Biochemist: The target is a 2Fe-2S iron-sulfur cluster-binding protein from Cyanophyceae, and the binder is a nanobody.

Target sequence: MSVNIKFVLPSGETFLLSGEEGESLLQLKQSYPSELNDLECACEGSLACSTCHVIVDKIHYPMTGEISDEENDMLDLAPKVTATSRLGCQVKLTKQLEGAIFTIPSNNRNTSLSSR

Starting nanobody: QVQLVESGGGLVQAGGSLRLSCAASGNLSSIRLWGWYRQTPGSQRELVATIVLIRGEDAGNTNYVDSVKGRFTISGDNAKNTVYLQMSSLKPEDTAVYYCNLSQLAGKSVRLTEYWGQGTQVTVSS

Structure prediction before any mutation:
């Protein structure tokens, strides 16, 4: 079953993307690499980085599932963390997330320059 | 290319009801993400309720912020290109400017175009 979600980029540009139930936002980025270029996901879901950091809208944040201690520890190291922040690799799509809005924080804008 | 016009705001006593409307004119796409937002002076706009409408489907997926659950209902009328926010059991803390938002696809890409209404004032007196 597909789930339609909105991403807001640091530039202000927005995308409506369709993913499948059970996919993580990391897997969704793999389907839309150009659109979600600013969502780096450098550690590929291993919880060794915070580059898949997204801010979830207040309506849908409770529907994103439990946050593990490992994720919380990594989020504590993330710049611009908020009360509704998640690591995207840990968020799996469900029908409850239909219409959810994910904002990519601007602090990672220059990751391409740092990853030579 | 799309204009949104909100209506239905006004002054109401606590415990009262209002129905906000947001009518869209122009070219609407098949999938439309509608939202109602509200803003008080000195604060950022906050999302209140959403509805996802898809052409040819009878019902849209709705969600609400916790502070309005059970009191507010968002609904859509695809034939009129209009969404509504039925507000009941209003409290003074619901006082704000309410904005309609529409996000829809631009052409064949996944890129959205976002539209905002000018806002309608809701004032709830005690």
């Amino acid at each position: 079953m597909s789930v339609n979600i909105k991403f807001v980029l640091p530039s202000g540009e927005t995308f409506l993307l369709s993913g499948e139930e059970g996919e993580s936002l990391l897997q969704l980025k793999q389907s839309y690499p150009s659109e979600l270029n600013d969502l780096e996901c450098a550690c590929e879901g291993s919880l060794a980085c915070s580059t898949c950091h997204v801010i979830v809208d207040k309506i849908h944040y409770p529907m994103t599932g439990e946050i593990s201690d490992e994720e919380n520890d990594m989020l504590d190291l993330a710049p611009k963390v908020t009360a509704t922040s998640r690591l995207g690799c840990q968020v799996k799509l469900t029908k409850q997330l239909e219409g959810a809005i994910f904002t990519i924080p601007s602090n990672n804008r220059n990751t391409s320059l740092s990853s030579r | 290319q799309v204009q949104l016009v909100e209506s239905g705001g006004g002054l109401v006593q606590a415990g009262g009801s209002l129905r906000l409307s947001c009518a869209a004119s122009g070219n609407l796409s098949s999938i439309r993400l509608w939202g109602w937002y509200r803003q008080t002076p000195g604060s950022q706009r906050e999302l209140v309720a959403t509805i996802v409408l898809i052409r040819g489907e009878d019902a849209g997926n709705t969600n609400y912020v916790d502070s309005v659950k059970g009191r507010f209902t968002i609904s859509g009328d695809n034939a009129k290109n209009t969404v509504y926010l039925q507000m009941s059991s209003l409290k003074p803390e619901d006082t704000a400017v309410y904005y309609c938002n529409l996000s829809q696809l631009a052409g064949k890409s996944v890129r959205l175009t976002e539209y905002w209404g000018q806002g309608t004032q809701v004032t709830v007196s005690s």

How does the starting design sit?

Structural biologist: Every structure and outcome here is a computed prediction, unconfirmed by experiment. Numbering is sequential along each chain, without an antibody scheme. CDR3 runs beside a target strand, with V110 and L112 forming backbone hydrogen bonds to target L16 and T14. The binder's I31, L33 and L105 gather around target L16, while its S103 and E114 engage target K6. Binder V52 and N61 meet target E98, and framework L47 and N63 lie against the target loop around I59.

Biochemist: What does V52H do in CDR2?

Structural biologist: Predicted binding is sharply reduced. Valine rests against target E98, whereas with histidine the model cannot place the nanobody reliably. The ring may be too bulky there.

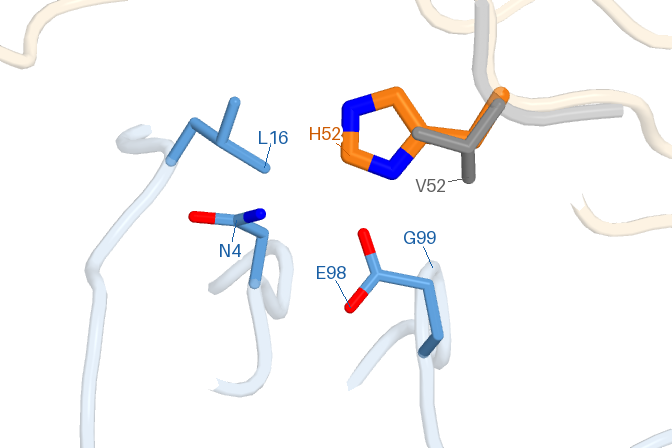
V52H near target N4, L16, E98 and G99, with the old side chain gray, the new one orange and target residues blue. Here and below, any dashes link polar atoms that lie close in one sampled model; some don't hold up in repeat predictions, and the text doesn't count them.

Biochemist: And L112F in CDR3?

Structural biologist: It is predicted to be deleterious. Leucine nestles among target K6, T14, F15 and L16, and phenylalanine leaves the pose uncertain. A rigid ring probably fits that space less well.

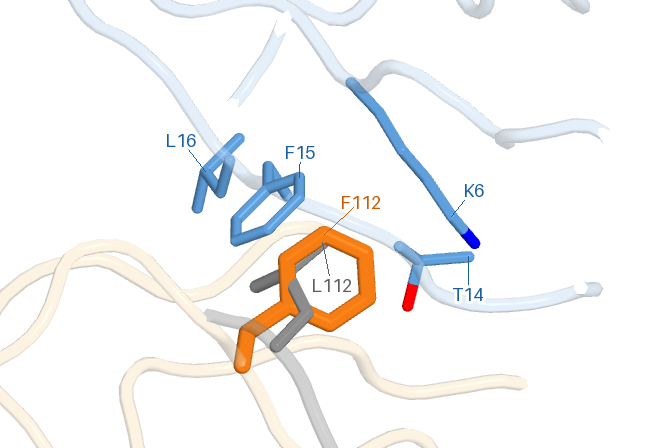
L112F with target K6, T14, F15 and L16.

Biochemist: What about L33A/R111Y, in CDR1 and CDR3?

Structural biologist: This candidate is much less likely to bind, by the model. L33 normally touches target L16, and R111 lies along target E13 and F15. No dependable pose remains. Lost hydrophobic surface or lost positive charge could be responsible, but the pair cannot separate them.

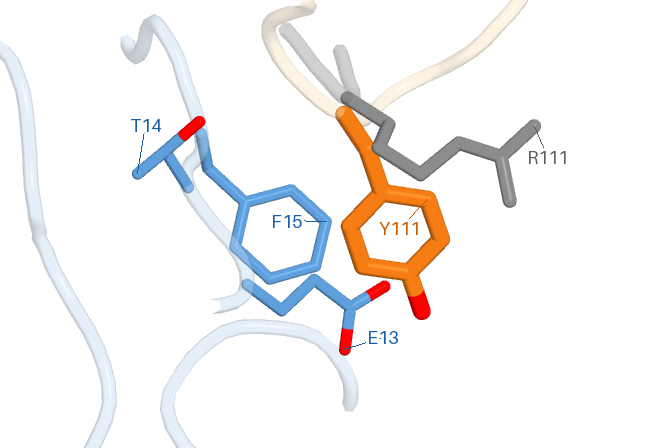
R111Y laid onto the earlier pose, beside target E13, T14 and F15.

Biochemist: How does V52D fare?

Structural biologist: It is computed to be strongly unfavorable, and the arrangement is again unresolved. Aspartate would put a negative charge where valine meets target E98, so repulsion is plausible.

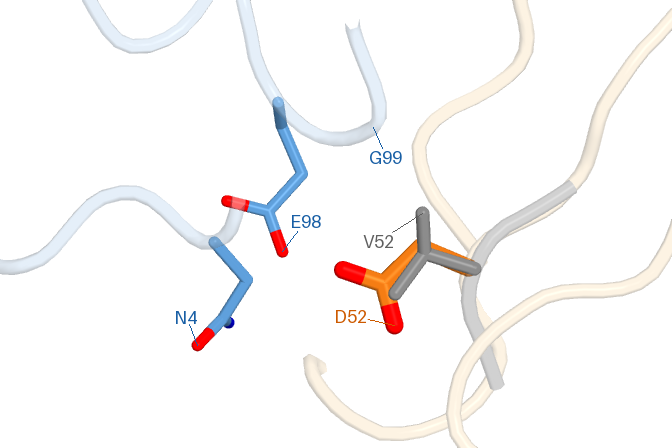
V52D laid onto the earlier pose, near target N4, E98 and G99.

Biochemist: What happens with K108S in CDR3?

Structural biologist: Predicted affinity rises, and this becomes the working design. Neither lysine nor serine touches the target consistently. Elsewhere, binder L33 gains contact with target K6, and binder N61 loses its hydrogen bond to the backbone of target E98. These contacts offer no clear explanation.

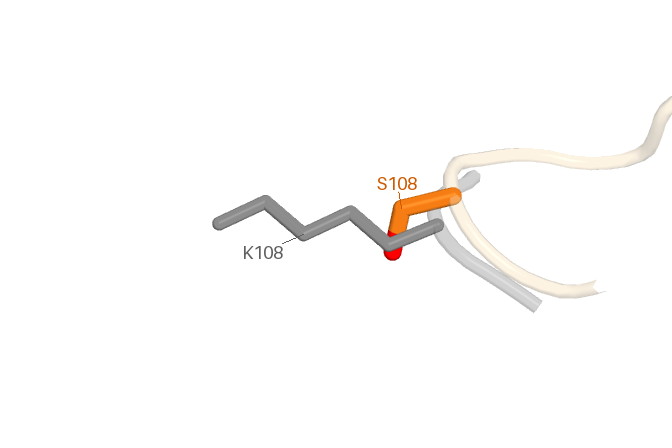
K108S, with no target residue close enough to be drawn.

Biochemist: With S108 in place, what does V110F do?

Structural biologist: Predicted affinity falls steeply. Valine fits against target F15, L17 and E35 while its backbone pairs with target L16. With phenylalanine the model settles on no arrangement, perhaps because the ring crowds that pairing.

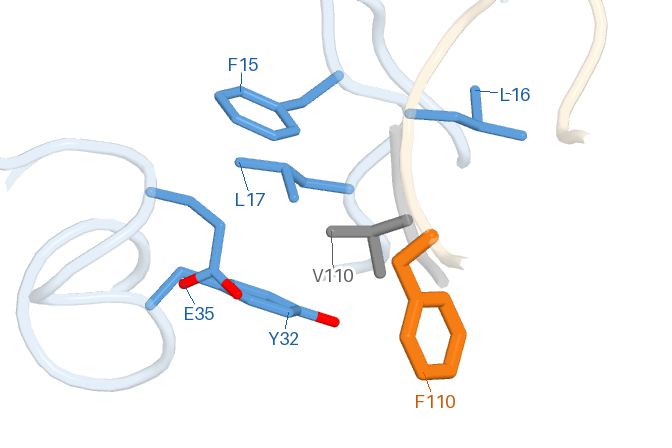
V110F laid onto the earlier pose, among target F15, L16, L17, Y32 and E35.

Biochemist: And I54R in CDR2?

Structural biologist: It is predicted to be beneficial and joins S108 in the working design. Isoleucine only grazes target N4 and E98, whereas the long, positive arginine forms a salt bridge with E98, a likely source of the gain. Binder L112 also adds a backbone hydrogen bond to target T14.

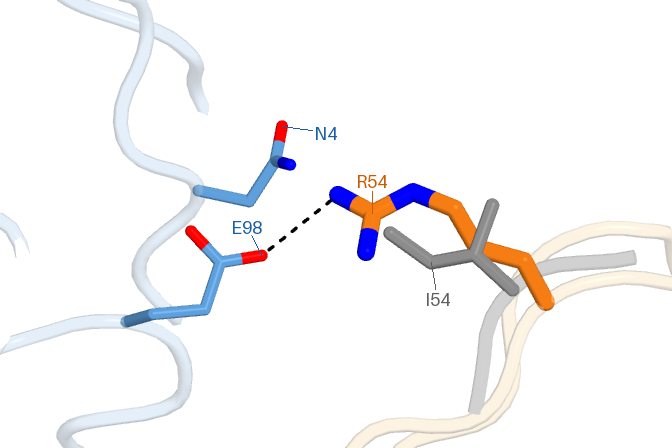
I54R beside target N4 and E98.

Biochemist: What comes of L105Y in CDR3?

Structural biologist: Predicted binding is reduced. Tyrosine touches target L16 just as leucine does, but binder L112 loses its added bond to target T14. The larger side chain may nudge the loop without offering anything in return.

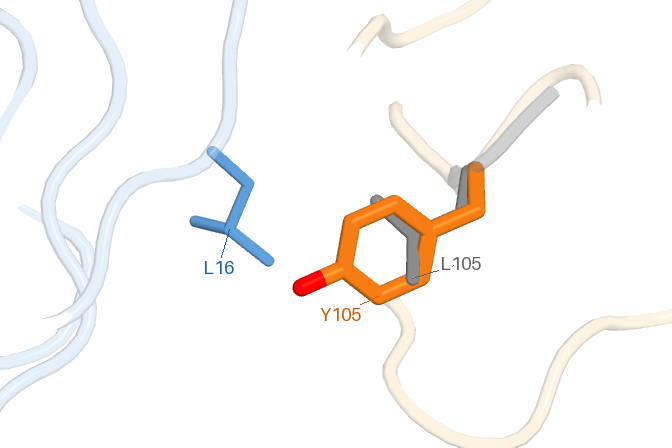
L105Y next to target L16.

Biochemist: How about E114Q, also in CDR3?

Structural biologist: That is predicted to be highly deleterious. Glutamate forms a salt bridge with target K6, and glutamine leaves the pose in doubt. Since the two are similar in size, the negative charge seems to be what matters.

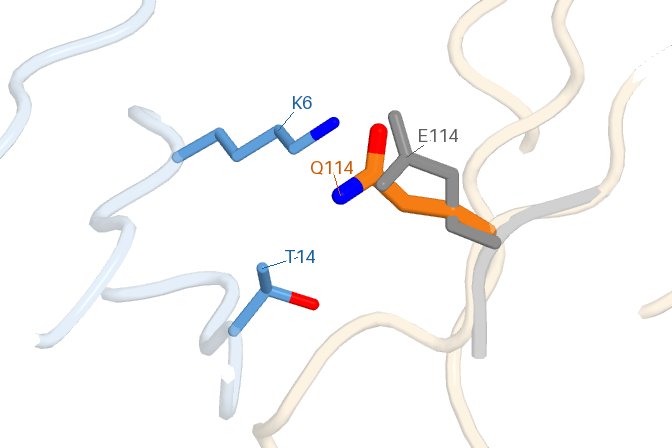
E114Q laid onto the earlier pose, near target K6 and T14.

Biochemist: What does V52S/L112E give?

Structural biologist: Predicted affinity drops a long way. S52 still touches target E98 and now hydrogen-bonds to it, but E112 keeps none of leucine's contacts. The nanobody shifts: its V110 loses target F15 and the backbone pairing with L16, while its L33 and R54 reach target G99 and S2, respectively. A charge in leucine's largely hydrophobic site could disrupt the pairing, though the serine may contribute too.

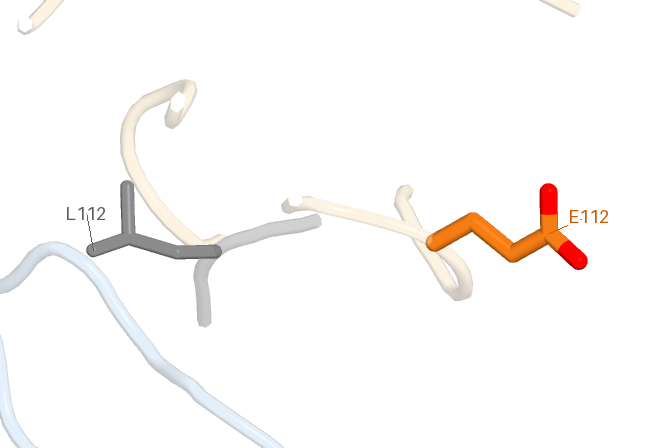
L112E with the old binder laid onto the new pose and no target residue close enough to be drawn.

Biochemist: And L105F/V110W?

Structural biologist: The pair is computed to be very unfavorable. Aromatic rings replace the leucine on target L16 and the valine beside target F15 and L17, and no trustworthy pose emerges. Crowding would fit the earlier single substitutions at both positions, but neither ring can be singled out.

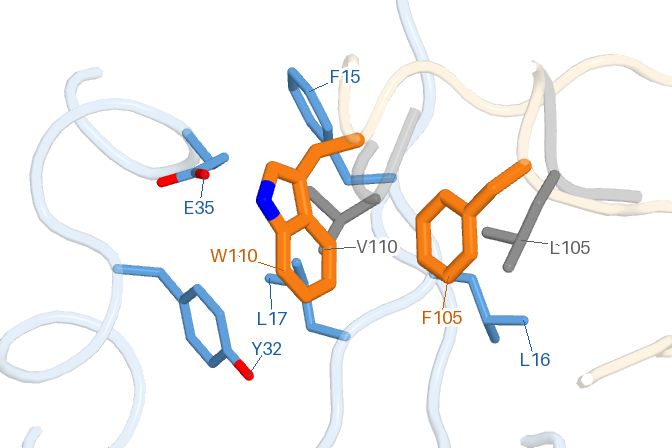
L105F/V110W with target F15, L16, L17, Y32 and E35.

Biochemist: What about S30D/E114D, in CDR1 and CDR3?

Structural biologist: Predicted binding is improved, and both substitutions enter the working design. Position 30 has no lasting target contact before or after. The shorter D114 keeps the salt bridge to target K6 and adds a hydrogen bond to target T14. Binder I31 picks up target N4, while binder N61 stops resting against target E98 and L112 loses its added bond to T14. The new contact from D114 is suggestive, but either substitution could be responsible.

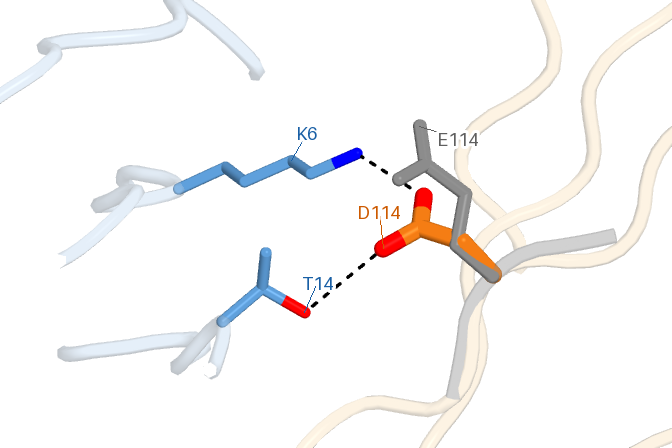
E114D beside target K6 and T14.

Biochemist: How does R54I/V110T compare?

Structural biologist: It is predicted to be neutral, so the working design stands. Returning to isoleucine gives up the salt bridge to target E98. Threonine, shaped like valine, keeps the backbone pairing with target L16, trades target F15 for Y32 and hydrogen-bonds to target E35. A gain may offset a loss, though threonine is not seen alone.

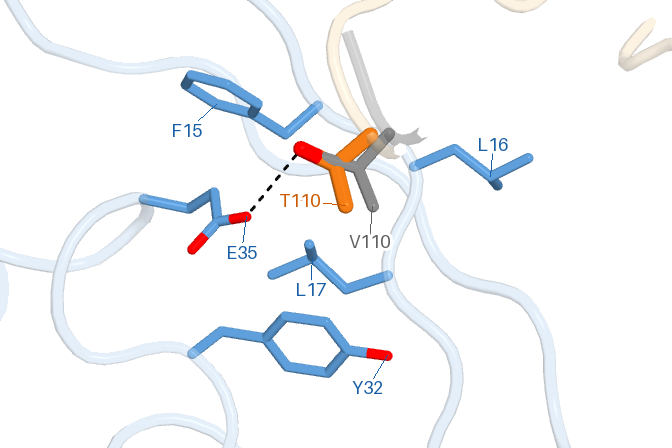
V110T among target F15, L16, L17, Y32 and E35.

Biochemist: What does S103D do in CDR3?

Structural biologist: The candidate is less likely to bind, by the model. Serine's hydrogen bond to target K6 becomes a salt bridge, but binder D114 loses its bonds to target K6 and T14, and binder L33 loses K6 as well. The two aspartates appear to compete for one lysine.

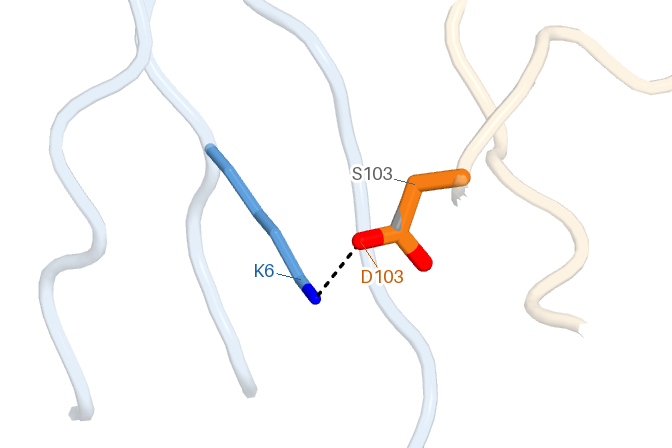
S103D next to target K6.

Biochemist: And L33F?

Structural biologist: It is computed to be unfavorable. Phenylalanine keeps leucine's contacts with target K6 and L16 and extends to target G99. However, binder I31 loses target L16, S103 sits less closely against K6, and R54 loses its salt bridge to target E98. The ring probably displaces its neighbors.

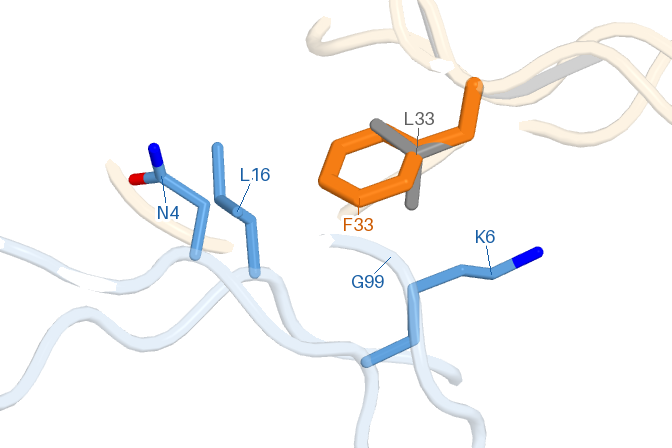
L33F among target N4, K6, L16 and G99.

Biochemist: What happens with V52T?

Structural biologist: Predicted affinity falls. Threonine fails to hold valine's contact with target E98, binder R54 loses its salt bridge there, and binder I31 lets go of target N4. Because the shape is nearly the same, the position seems to prefer a nonpolar side chain, consistent with histidine, aspartate and serine.

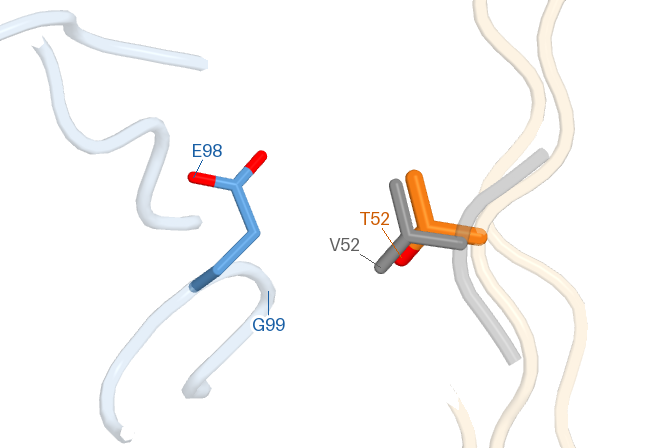
V52T near target E98 and G99.

Biochemist: Which design comes out best overall?

Structural biologist: The one carrying S30D/I54R/K108S/E114D. Its modelled interface is confident, and its predicted binding is greatly improved over the start.

Final sequence: QVQLVESGGGLVQAGGSLRLSCAASGNLSDIRLWGWYRQTPGSQRELVATIVLRRGEDAGNTNYVDSVKGRFTISGDNAKNTVYLQMSSLKPEDTAVYYCNLSQLAGSSVRLTDYWGQGTQVTVSS

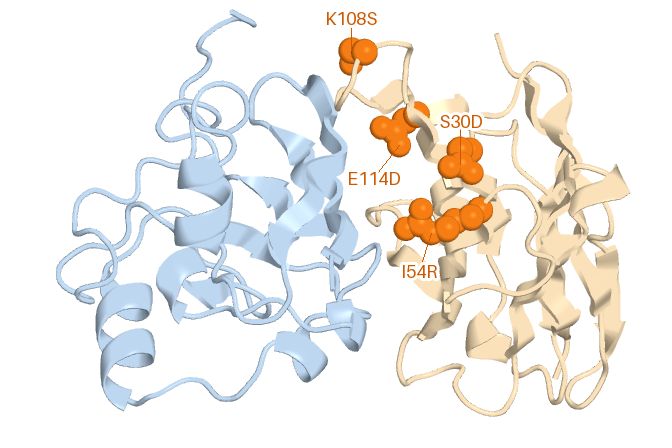
The final complex, with the target pale blue, the binder pale orange and side chains that differ from the start as orange spheres.

Biochemist: So what does this target want from a binder?

Structural biologist: The predictions favor a CDR3 paired backbone to backbone with target T14 and L16. That goes with leucine at binder position 112 and a small branched residue at 110, either valine or possibly threonine. Around target L16 they favor aliphatic side chains, as in binder I31, L33 and L105.

Target K6 appears to want an acid at binder position 114, supported by a neutral S103. Target E98 suits binder V52, with R54 supplying a positive charge, and binder R111 similarly pairs with target E13. Framework L47, N61 and N63 complete the interface, though their importance is untested. S108 and D30 are retained without direct contacts.

The predictions argue against aromatic rings at binder positions 33, 105, 110 and 112, polar or charged residues at 52, removing the charge at 114, and a competing acid at 103.